The target was small ribosomal subunit protein bS6.

Target sequence: MREYEAMFIFHPELTEEKLEENVKAVEKIIQDNAKGRLNTEVLGKKTLAYPIRKVNEGYYVNYDFDAPPVAIDKIKAALKHSDNILRFIIFAKDSKK

Starting nanobody binder, numbered sequentially along the chain: QWQLVESGGGLVQAGGSLRLSCTASGFTLSYYPTGWYRQTAGNEREWVAFIISDTEILYADSVKGRFTISRDNAKNTVYLQMNSLKPEDTAVYYCAAVNEFSNQVIHWGQGTPVTVSS

Folding the sequences together gives this model.
Amino acid sequence: MREYEAMFIFHPELTEEKLEENVKAVEKIIQDNAKGRLNTEVLGKKTLAYPIRKVNEGYYVNYDFDAPPVAIDKIKAALKHSDNILRFIIFAKDSKK
Amino acid sequence: QWQLVESGGGLVQAGGSLRLSCTASGFTLSYYPTGWYRQTAGNEREWVAFIISDTEILYADSVKGRFTISRDNAKNTVYLQMNSLKPEDTAVYYCAAVNEFSNQVIHWGQGTPVTVSS
């Protein structure tokens, strides 16, 4: 198990209800592939420094979780084609093992 | 300390040209998406042009074909060549370095005013 952090930027045109559904869908994908700690922080709507897919805003959500490294590719694959996600990045926290 | 310092602003007649410069100190500019914003009175800053990577450059529709962004890594400097200037290009121009992962500005320059007279 390693500690990971993920930052997601969701499409700005999502309603509050749809945003919550998408945030929870990502949580489920993480939990289905990693049976560990998961904390979710919704950071709110922010203006992008430069546009992604012609949009200038997005909802920022941070996930902090434990996972075996082999689960990361499965999580990425499950998220690969979501129209509601503008960008996501998953990175391992600096830890010695 | 990390700094961005713009220069090259001023007064120019419509149809004229200006070249803005932004020099970084305390960090390597080419490691970050870097670009230019502008701000008119009473409005929010808007992006103008960005170098995201060596192969990915973006321009706002309002400046395409007239402005060119470039970078000189040896001088740790990013440029904005502004040609065919119009009165609506009048603004304070800011350079910025951006966190690649968060797509949020890390550092702003102080701004350099540009006035385009008709």
């Amino acid at each position: 198990m390693r500690e990971y952090e993920a930052m997601f930027i969701f499409h700005p045109e999502l309603t509050e209800e749809k945003l919550e559904e998408n945030v929870k869908a990502v949580e489920k994908i993480i939990q289905d592939n990693a049976k560990g700690r998961l904390n979710t922080e919704v950071l709110g709507k922010k203006t992008l420094a430069y546009p992604i897919r012609k949009v200038n805003e997005g909802y920022y959500v941070n996930y902090d979780f434990d996972a075996p490294p082999v689960a990361i590719d499965k999580i990425k694959a499950a998220l690969k084609h979501s129209d509601n996600i503008l960008r996501f990045i998953i990175f391992a926290k600096d830890s010695k093992k | 300390q990390w700094q961005l310092v713009e220069s090259g602003g001023g007064l120019v007649q419509a149809g004229g040209s200006l070249r803005l410069s932004c020099t970084a100190s305390g960090f390597t500019l080419s490691y970050y998406p870097t670009g230019w914003y502008r701000q008119t009175a009473g409005n929010e800053r808007e992006w103008v042009a960005f170098i995201i990577s060596d192969t990915e450059i973006l321009y706002a529709d309002s400046v395409k074909g007239r402005f060119t962004i470039s970078r000189d890594n040896a001088k740790n400097t990013v440029y904005l060549q502004m040609n065919s200037l119009k009165p609506e290009d009048t603004a304070v121009y800011y350079c910025a370095a951006v966190n690649e992962f968060s797509n949020q500005v890390i550092h702003w320059g102080q701004g350099t005013p540009v006035t385009v007279s008709s």

All structures and binding effects described here were computed, not measured.

## Step 1: S102→E

Binder S102, in CDR3, lay against target M7 and hydrogen-bonded through its backbone to target Y60. The predicted effect of S102→E on binding was favorable, and the variant became the working design. E102 kept the backbone bond but left M7, while neighboring binder F101 gained contact with target E5, A6 and M7. The benefit may have come from this better seating of the phenyl ring.

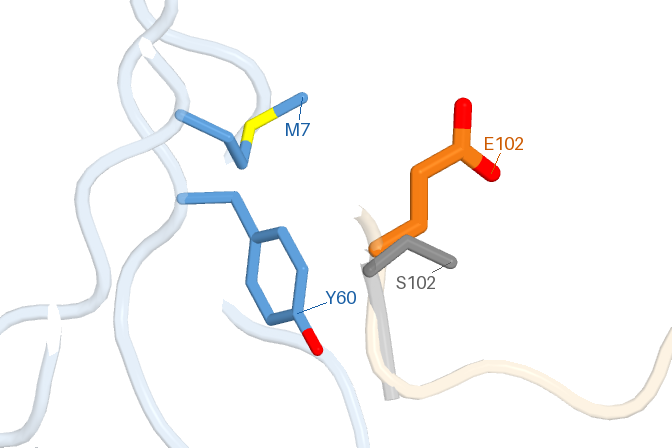
S102→E beside target M7 and Y60, with the old side chain gray, the new one orange and target residues blue. These views use one predicted model apiece and draw its polar contacts as dashes; only those that persist from model to model count as bonds in the text.

## Step 2: F101→R

Binder F101, in CDR3, covered target strand residues E5, A6, M7, I89 and F91, and its backbone bonded to target R87. The F101→R variant was expected to bind on par with the working design, and was not kept. Arginine retained only the R87 bond and the F91 contact, while binder E102 picked up M7. The contacts did not clearly explain why the lost packing cost so little.

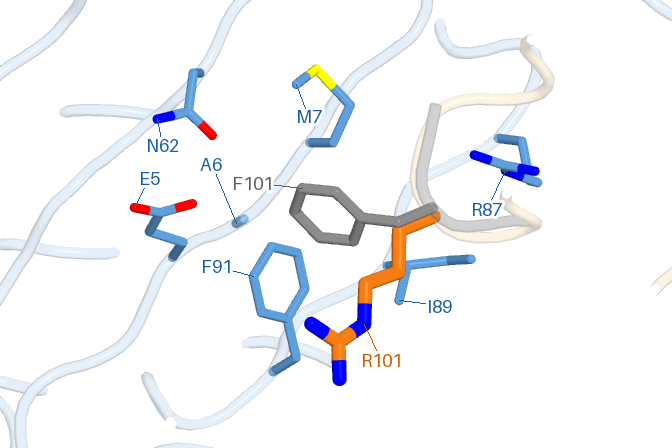
F101→R among target E5, A6, M7, R87, I89 and F91.

## Step 3: E100→A

Binder E100, in CDR3, touched target I89 and made a backbone hydrogen bond to target R87. Set against the working design, the E100→A variant bound tighter in the prediction, and it was carried forward. Alanine preserved the bond and gave up I89. The glutamate side chain had formed no salt bridge, so trimming it may have spared the cost of holding a charge against a nonpolar residue.

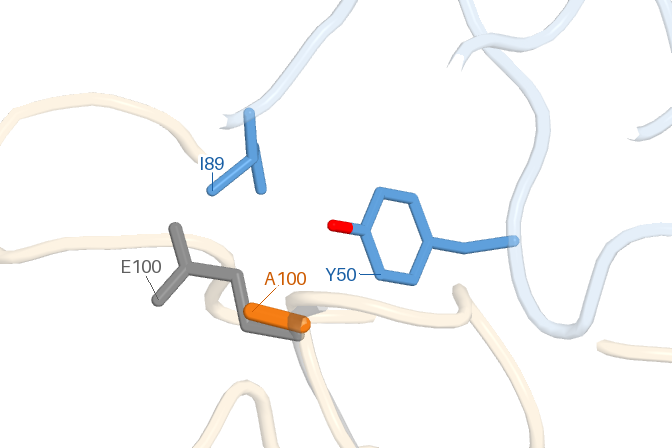
E100→A with target Y50 and I89.

## Step 4: N99→S

Binder N99, in CDR3, had no lasting contact with the target. The computed effect of N99→S on binding was favorable, so it joined S102→E and E100→A in the working design. Serine made no lasting contact either, leaving the gain unexplained by the interface. An influence on the shape of the loop was one possibility.

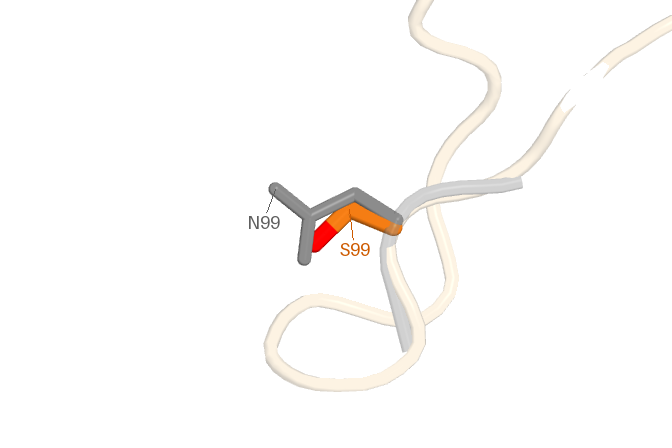
N99→S, with no target residue near enough to be drawn.

## Step 5: Q104→Y

Binder Q104, in CDR3, hydrogen-bonded to the backbone of target T47 and to target Y60. The Q104→Y variant was expected to show far weaker binding than the working design, and was dropped. Tyrosine lost these bonds and only grazed target A49, and binder N103 came away from target L48. The bulky ring probably could not fit where the slender amide had reached its partners.

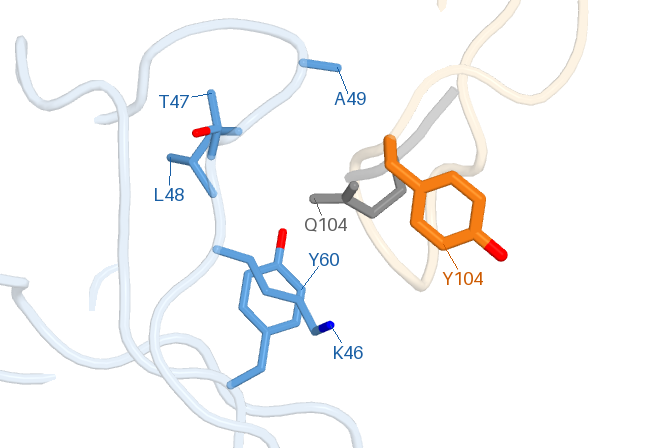
Q104→Y near target T47, L48, A49 and Y60.

## Step 6: Q104→E

This change put a carboxylate in place of the binder amide that bonded to target T47 and Y60. Compared with the working design, the Q104→E variant was predicted to bind more weakly, and Q104 stayed. Glutamate formed a salt bridge with target K46, but the original bonds disappeared, as did the bond from the binder's N103 backbone to Y60. Glutamine can donate hydrogen bonds whereas charged glutamate cannot, and the ion pair apparently did not make up the difference.

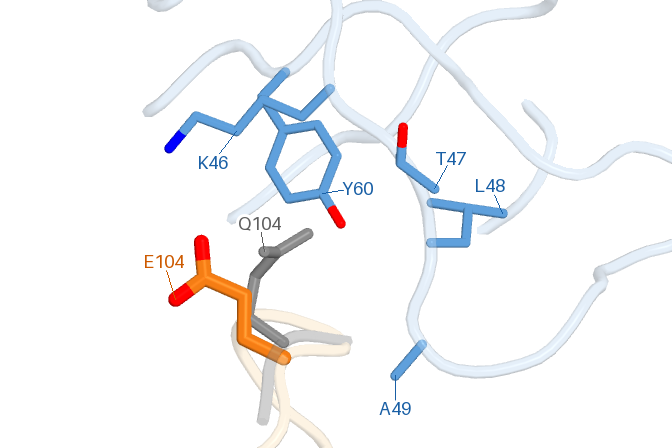
Q104→E near target K46, T47 and Y60.

## Step 7: N103→F

Binder N103, in CDR3, nestled against target L48 and Y50, its side chain bonding to the backbone of target A49 and Y50. Its own backbone bonded to that of A49 and to target Y60. The modelled effect of N103→F on binding was strongly detrimental, and the change was discarded.

Phenylalanine added contacts with target I9, I52 and R87 but lost the side-chain bonds. Binder L58 also left target P51, and binder F101 lost its bond to R87. Broader packing seemed a poor substitute for well-placed hydrogen bonds.

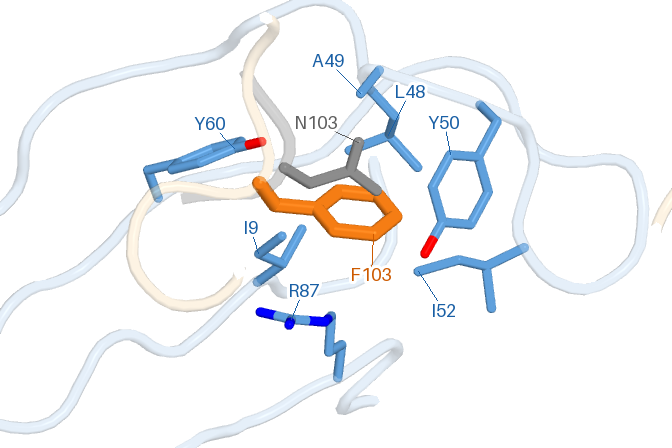
N103→F among target I9, L48, A49, Y50, I52, Y60 and R87.

## Step 8: F101→L

The ring of binder F101 spanned target E5, A6, M7, I89 and F91. Weaker binding than the working design was expected of the F101→L variant, which was set aside. Leucine held on to M7, I89, F91 and the backbone bond to target R87, but no longer reached E5 or A6. Although still hydrophobic, it was probably too small to cover the whole patch.

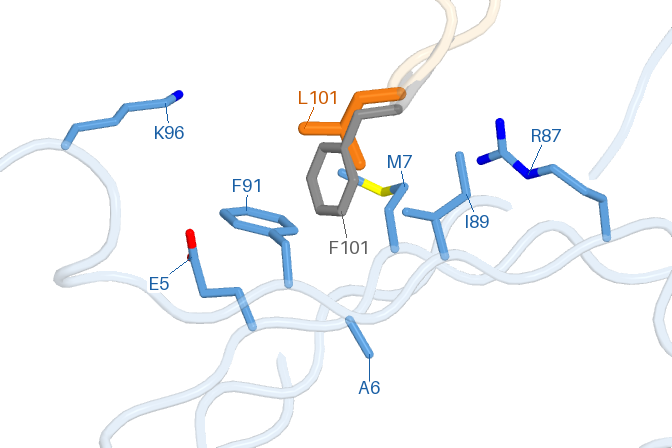
F101→L with target E5, A6, M7, I89 and F91.

## Step 9: F50→W

Binder F50, in CDR2, rested against Y50 in a target loop. Next to the working design, the F50→W variant was computed to bind far more weakly, and it was not adopted. Tryptophan still touched target Y50, but binder L58 no longer did. The larger ring may have crowded the group of binder side chains that fitted around this tyrosine.

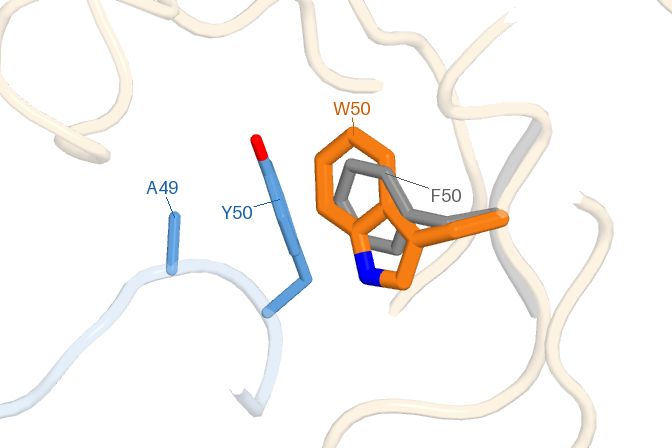
Binder F50→W beside target A49 and Y50.

## Step 10: F101→M

Methionine replaced the binder ring that lay across target E5, A6, M7, I89 and F91. The predicted effect of F101→M on binding was severely detrimental, so F101 remained. Methionine kept E5, M7, F91 and the backbone bond to target R87, while losing A6 and I89. A thin, flexible chain likely paid more to become ordered and offered less surface than a rigid ring.

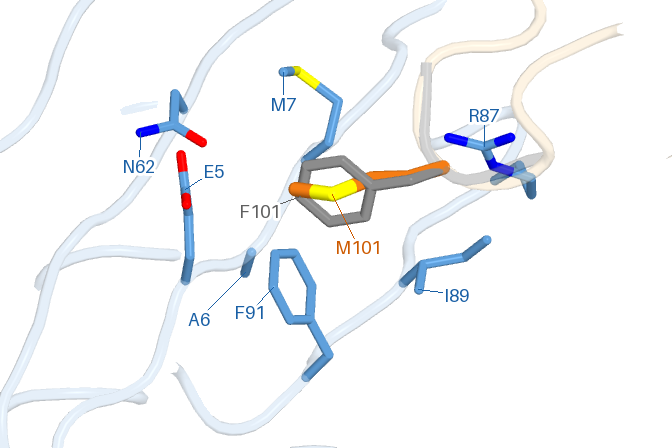
F101→M with target E5, A6, M7, I89 and F91.

## Step 11: F101→R

Arginine was tried again, now in a binder carrying E100→A and N99→S, where F101 touched the same target strand residues as in step 2. This F101→R variant was expected to bind far more weakly than the working design, and was rejected. Again only the contact with target F91 and the backbone bond to target R87 survived, but this time binder E102 did not pick up target M7. That difference, or a greater reliance of the altered loop on the ring, might explain why a once neutral change became costly.

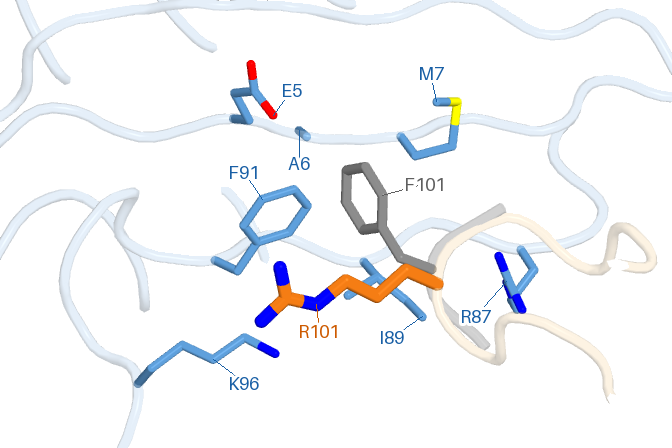
F101→R with target E5, A6, M7, R87, I89, F91 and K96.

## Step 12: F101→H

A smaller, more polar ring took the place of binder F101 on the target patch around M7, I89 and F91. Against the working design, the F101→H variant came out far weaker in predicted binding, and went no further. Histidine kept I89, F91 and the backbone bond to target R87 but lost target E5, A6 and M7. Binder E102 gained contact with M7, and binder Q104 leaned on target Y60. Aromatic character alone appeared insufficient.

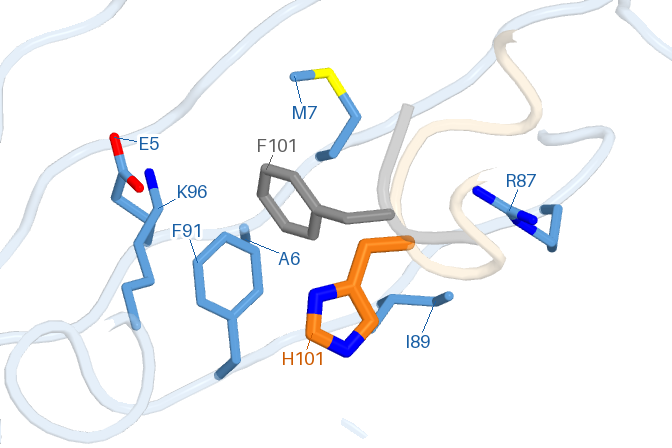
F101→H among target E5, A6, M7, I89 and F91.

## Step 13: F101→N

This change put a short amide where binder F101 met target E5, A6, M7, I89 and F91. The computed effect of F101→N on binding was strongly detrimental, and the working design stood. The contacts mirrored those of histidine, including the loss of E5, A6 and M7 and the added packing by binder E102 and Q104. Asparagine was probably too short and too polar for this largely nonpolar surface.

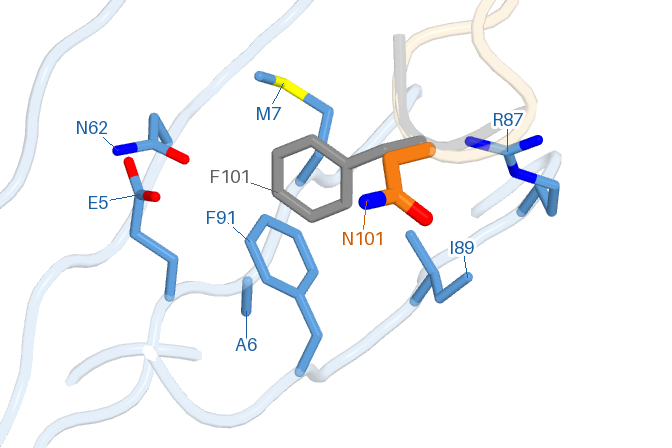
F101→N among target E5, A6, M7, I89 and F91.

## Step 14: N103→D

The side-chain amide of binder N103 bonded to the target backbone at A49 and Y50. The N103→D variant was expected to show much weaker binding than the working design, and was dropped. Aspartate preserved the packing against target L48 and Y50 and the bonds made by its own backbone, but lost the side-chain bonds, and binder L58 slipped off target P51. Because the shape hardly changed, the result pointed to a need for a hydrogen-bond donor, perhaps compounded by the cost of burying a charge.

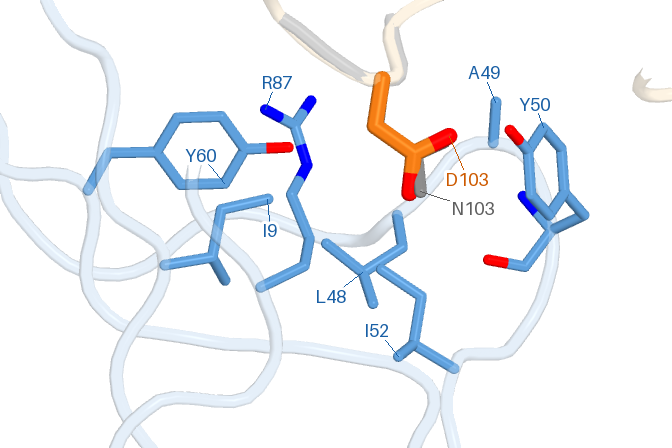
N103→D beside target L48, A49, Y50 and Y60.

## Step 15: L58→F

Binder L58, in CDR2, touched target loop residues Y50 and P51. Relative to the working design, the L58→F variant bound more weakly in the model, so leucine was retained. Phenylalanine made no persistent contact with the target. Its flat, larger side chain may have been unable to settle into the space that suited branched leucine.

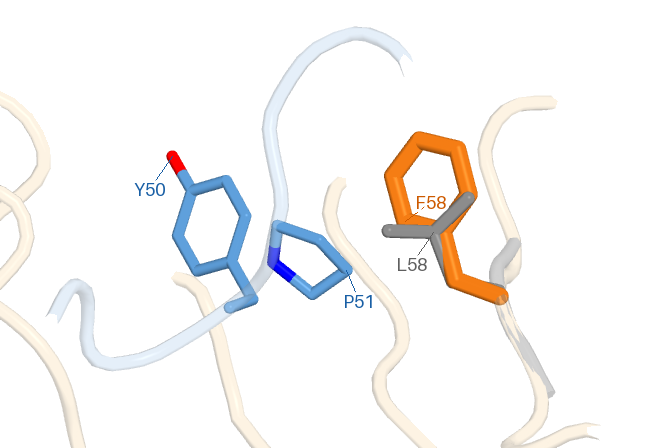
L58→F beside target Y50 and P51.

## Step 16: E102→R

Binder E102 engaged the target only through a backbone bond to Y60. The predicted effect of E102→R on binding was about neutral, and E102 stayed. Arginine kept that bond and added contact with target M7. Since reversing the charge made little difference, the gain in step 1 probably did not depend on a negative charge.

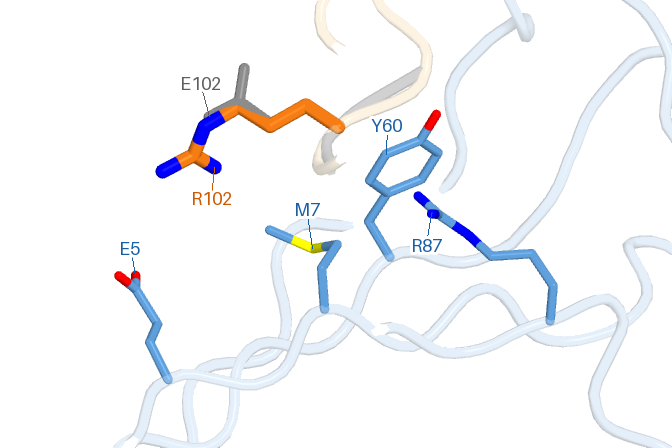
E102→R with target E5, M7, Y60 and R87.

## Step 17: N103→I

A branched hydrocarbon replaced binder N103, which sat against target L48 and Y50 and bonded to target A49, Y50 and Y60. The N103→I variant was expected to bind far more weakly than the working design, and was discarded. Isoleucine touched target I9, Y50, I52 and R87, but left L48 and kept only the backbone-to-backbone bond with A49. As with phenylalanine and aspartate, the missing amide was the likeliest cause.

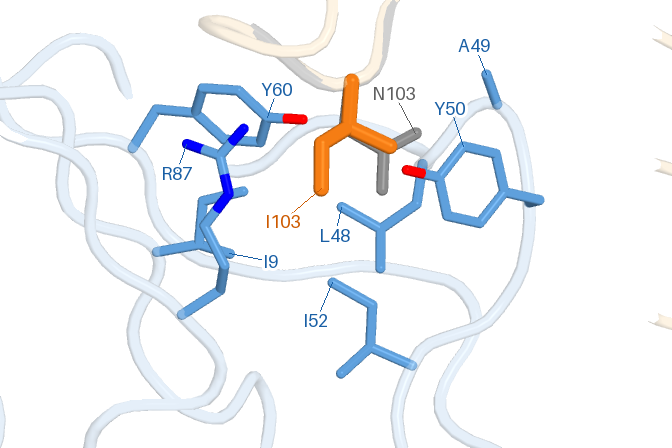
N103→I among target I9, L48, A49, Y50, I52, Y60 and R87.

## Step 18: Y31→D

Binder Y31, in CDR1, had no stable contact with the target. Side by side, the Y31→D variant and the working design were predicted to bind about equally, and the change was not kept. Aspartate found no stable partner either. The position presumably lay too far toward the edge of the interface for its chemistry to matter much.

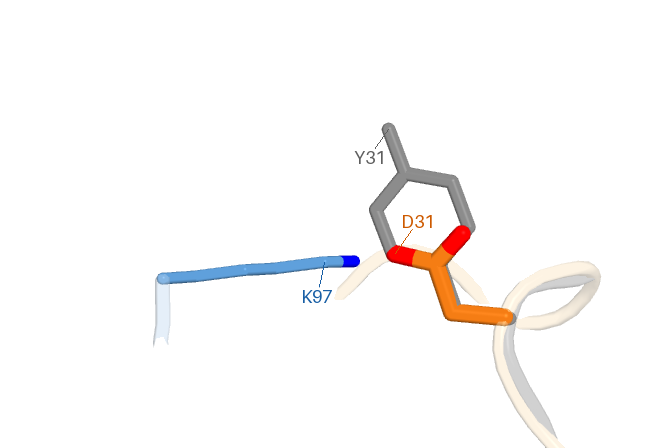
Y31→D with target K97.

## Step 19: L58→R

This change introduced a long, charged side chain where binder L58 met target Y50 and P51. The modelled effect of L58→R on binding was detrimental, and it was not adopted. Arginine held no lasting target contact, and binder P33 in CDR1 lost target Y50, although binder Q104 gained packing against target Y60. As with phenylalanine, giving up leucine's fit against the target loop was the probable cost.

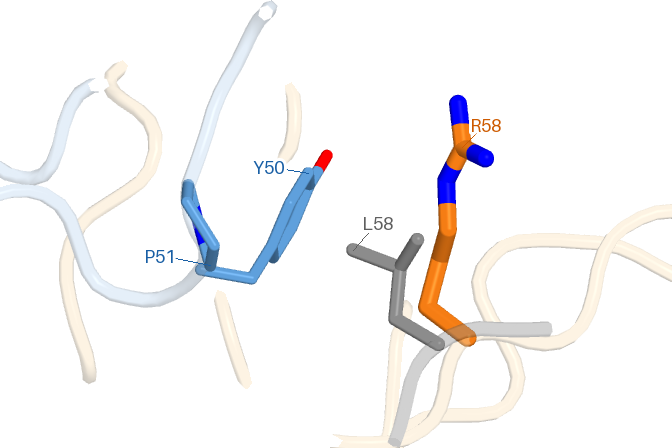
L58→R beside target Y50 and P51.

## The final design

The best design carried N99→S + E100→A + S102→E. It was predicted to bind far better than the starting nanobody, and its interface was modelled with confidence.

Final sequence: QWQLVESGGGLVQAGGSLRLSCTASGFTLSYYPTGWYRQTAGNEREWVAFIISDTEILYADSVKGRFTISRDNAKNTVYLQMNSLKPEDTAVYYCAAVSAFENQVIHWGQGTPVTVSS

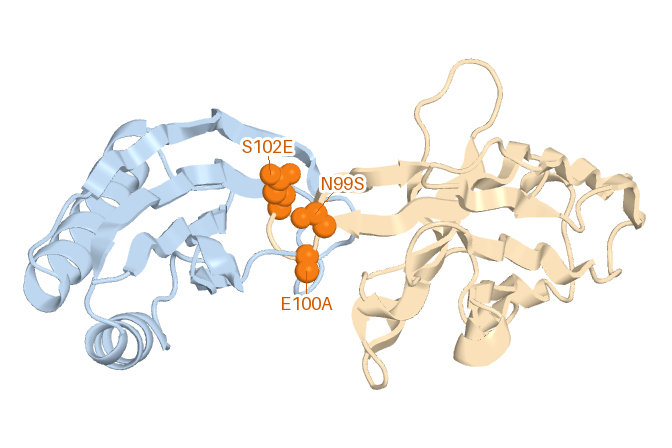
The final complex, with the target pale blue, the binder pale orange and side chains that differ from the start as orange spheres.

## What the target wants from a binder

The predictions favored a CDR3 that combined a hydrophobic anchor with precise hydrogen bonds. Binder position 101 did best with phenylalanine across target E5, A6, M7, I89 and F91. In the final loop, leucine was the least damaging replacement, while methionine, histidine, asparagine and arginine cost much more. Neutral amides were preferred at binder N103, facing the target backbone at A49 and Y50, and at binder Q104, facing target T47 and Y60.

Around target Y50 and P51, the predictions favored keeping binder F50 and L58. Binder P33, Y37, W47, I52 and V98 also contacted that target loop, but were never varied. Small residues were favored at binder positions 99 and 100, while position 102 accepted a long side chain of either charge.

The changes to avoid, by these predictions, were enlarging binder residues 50 and 58, giving up the phenyl ring at 101, and trading the amides at 103 and 104 for bulk or charge, even where that brought new contacts.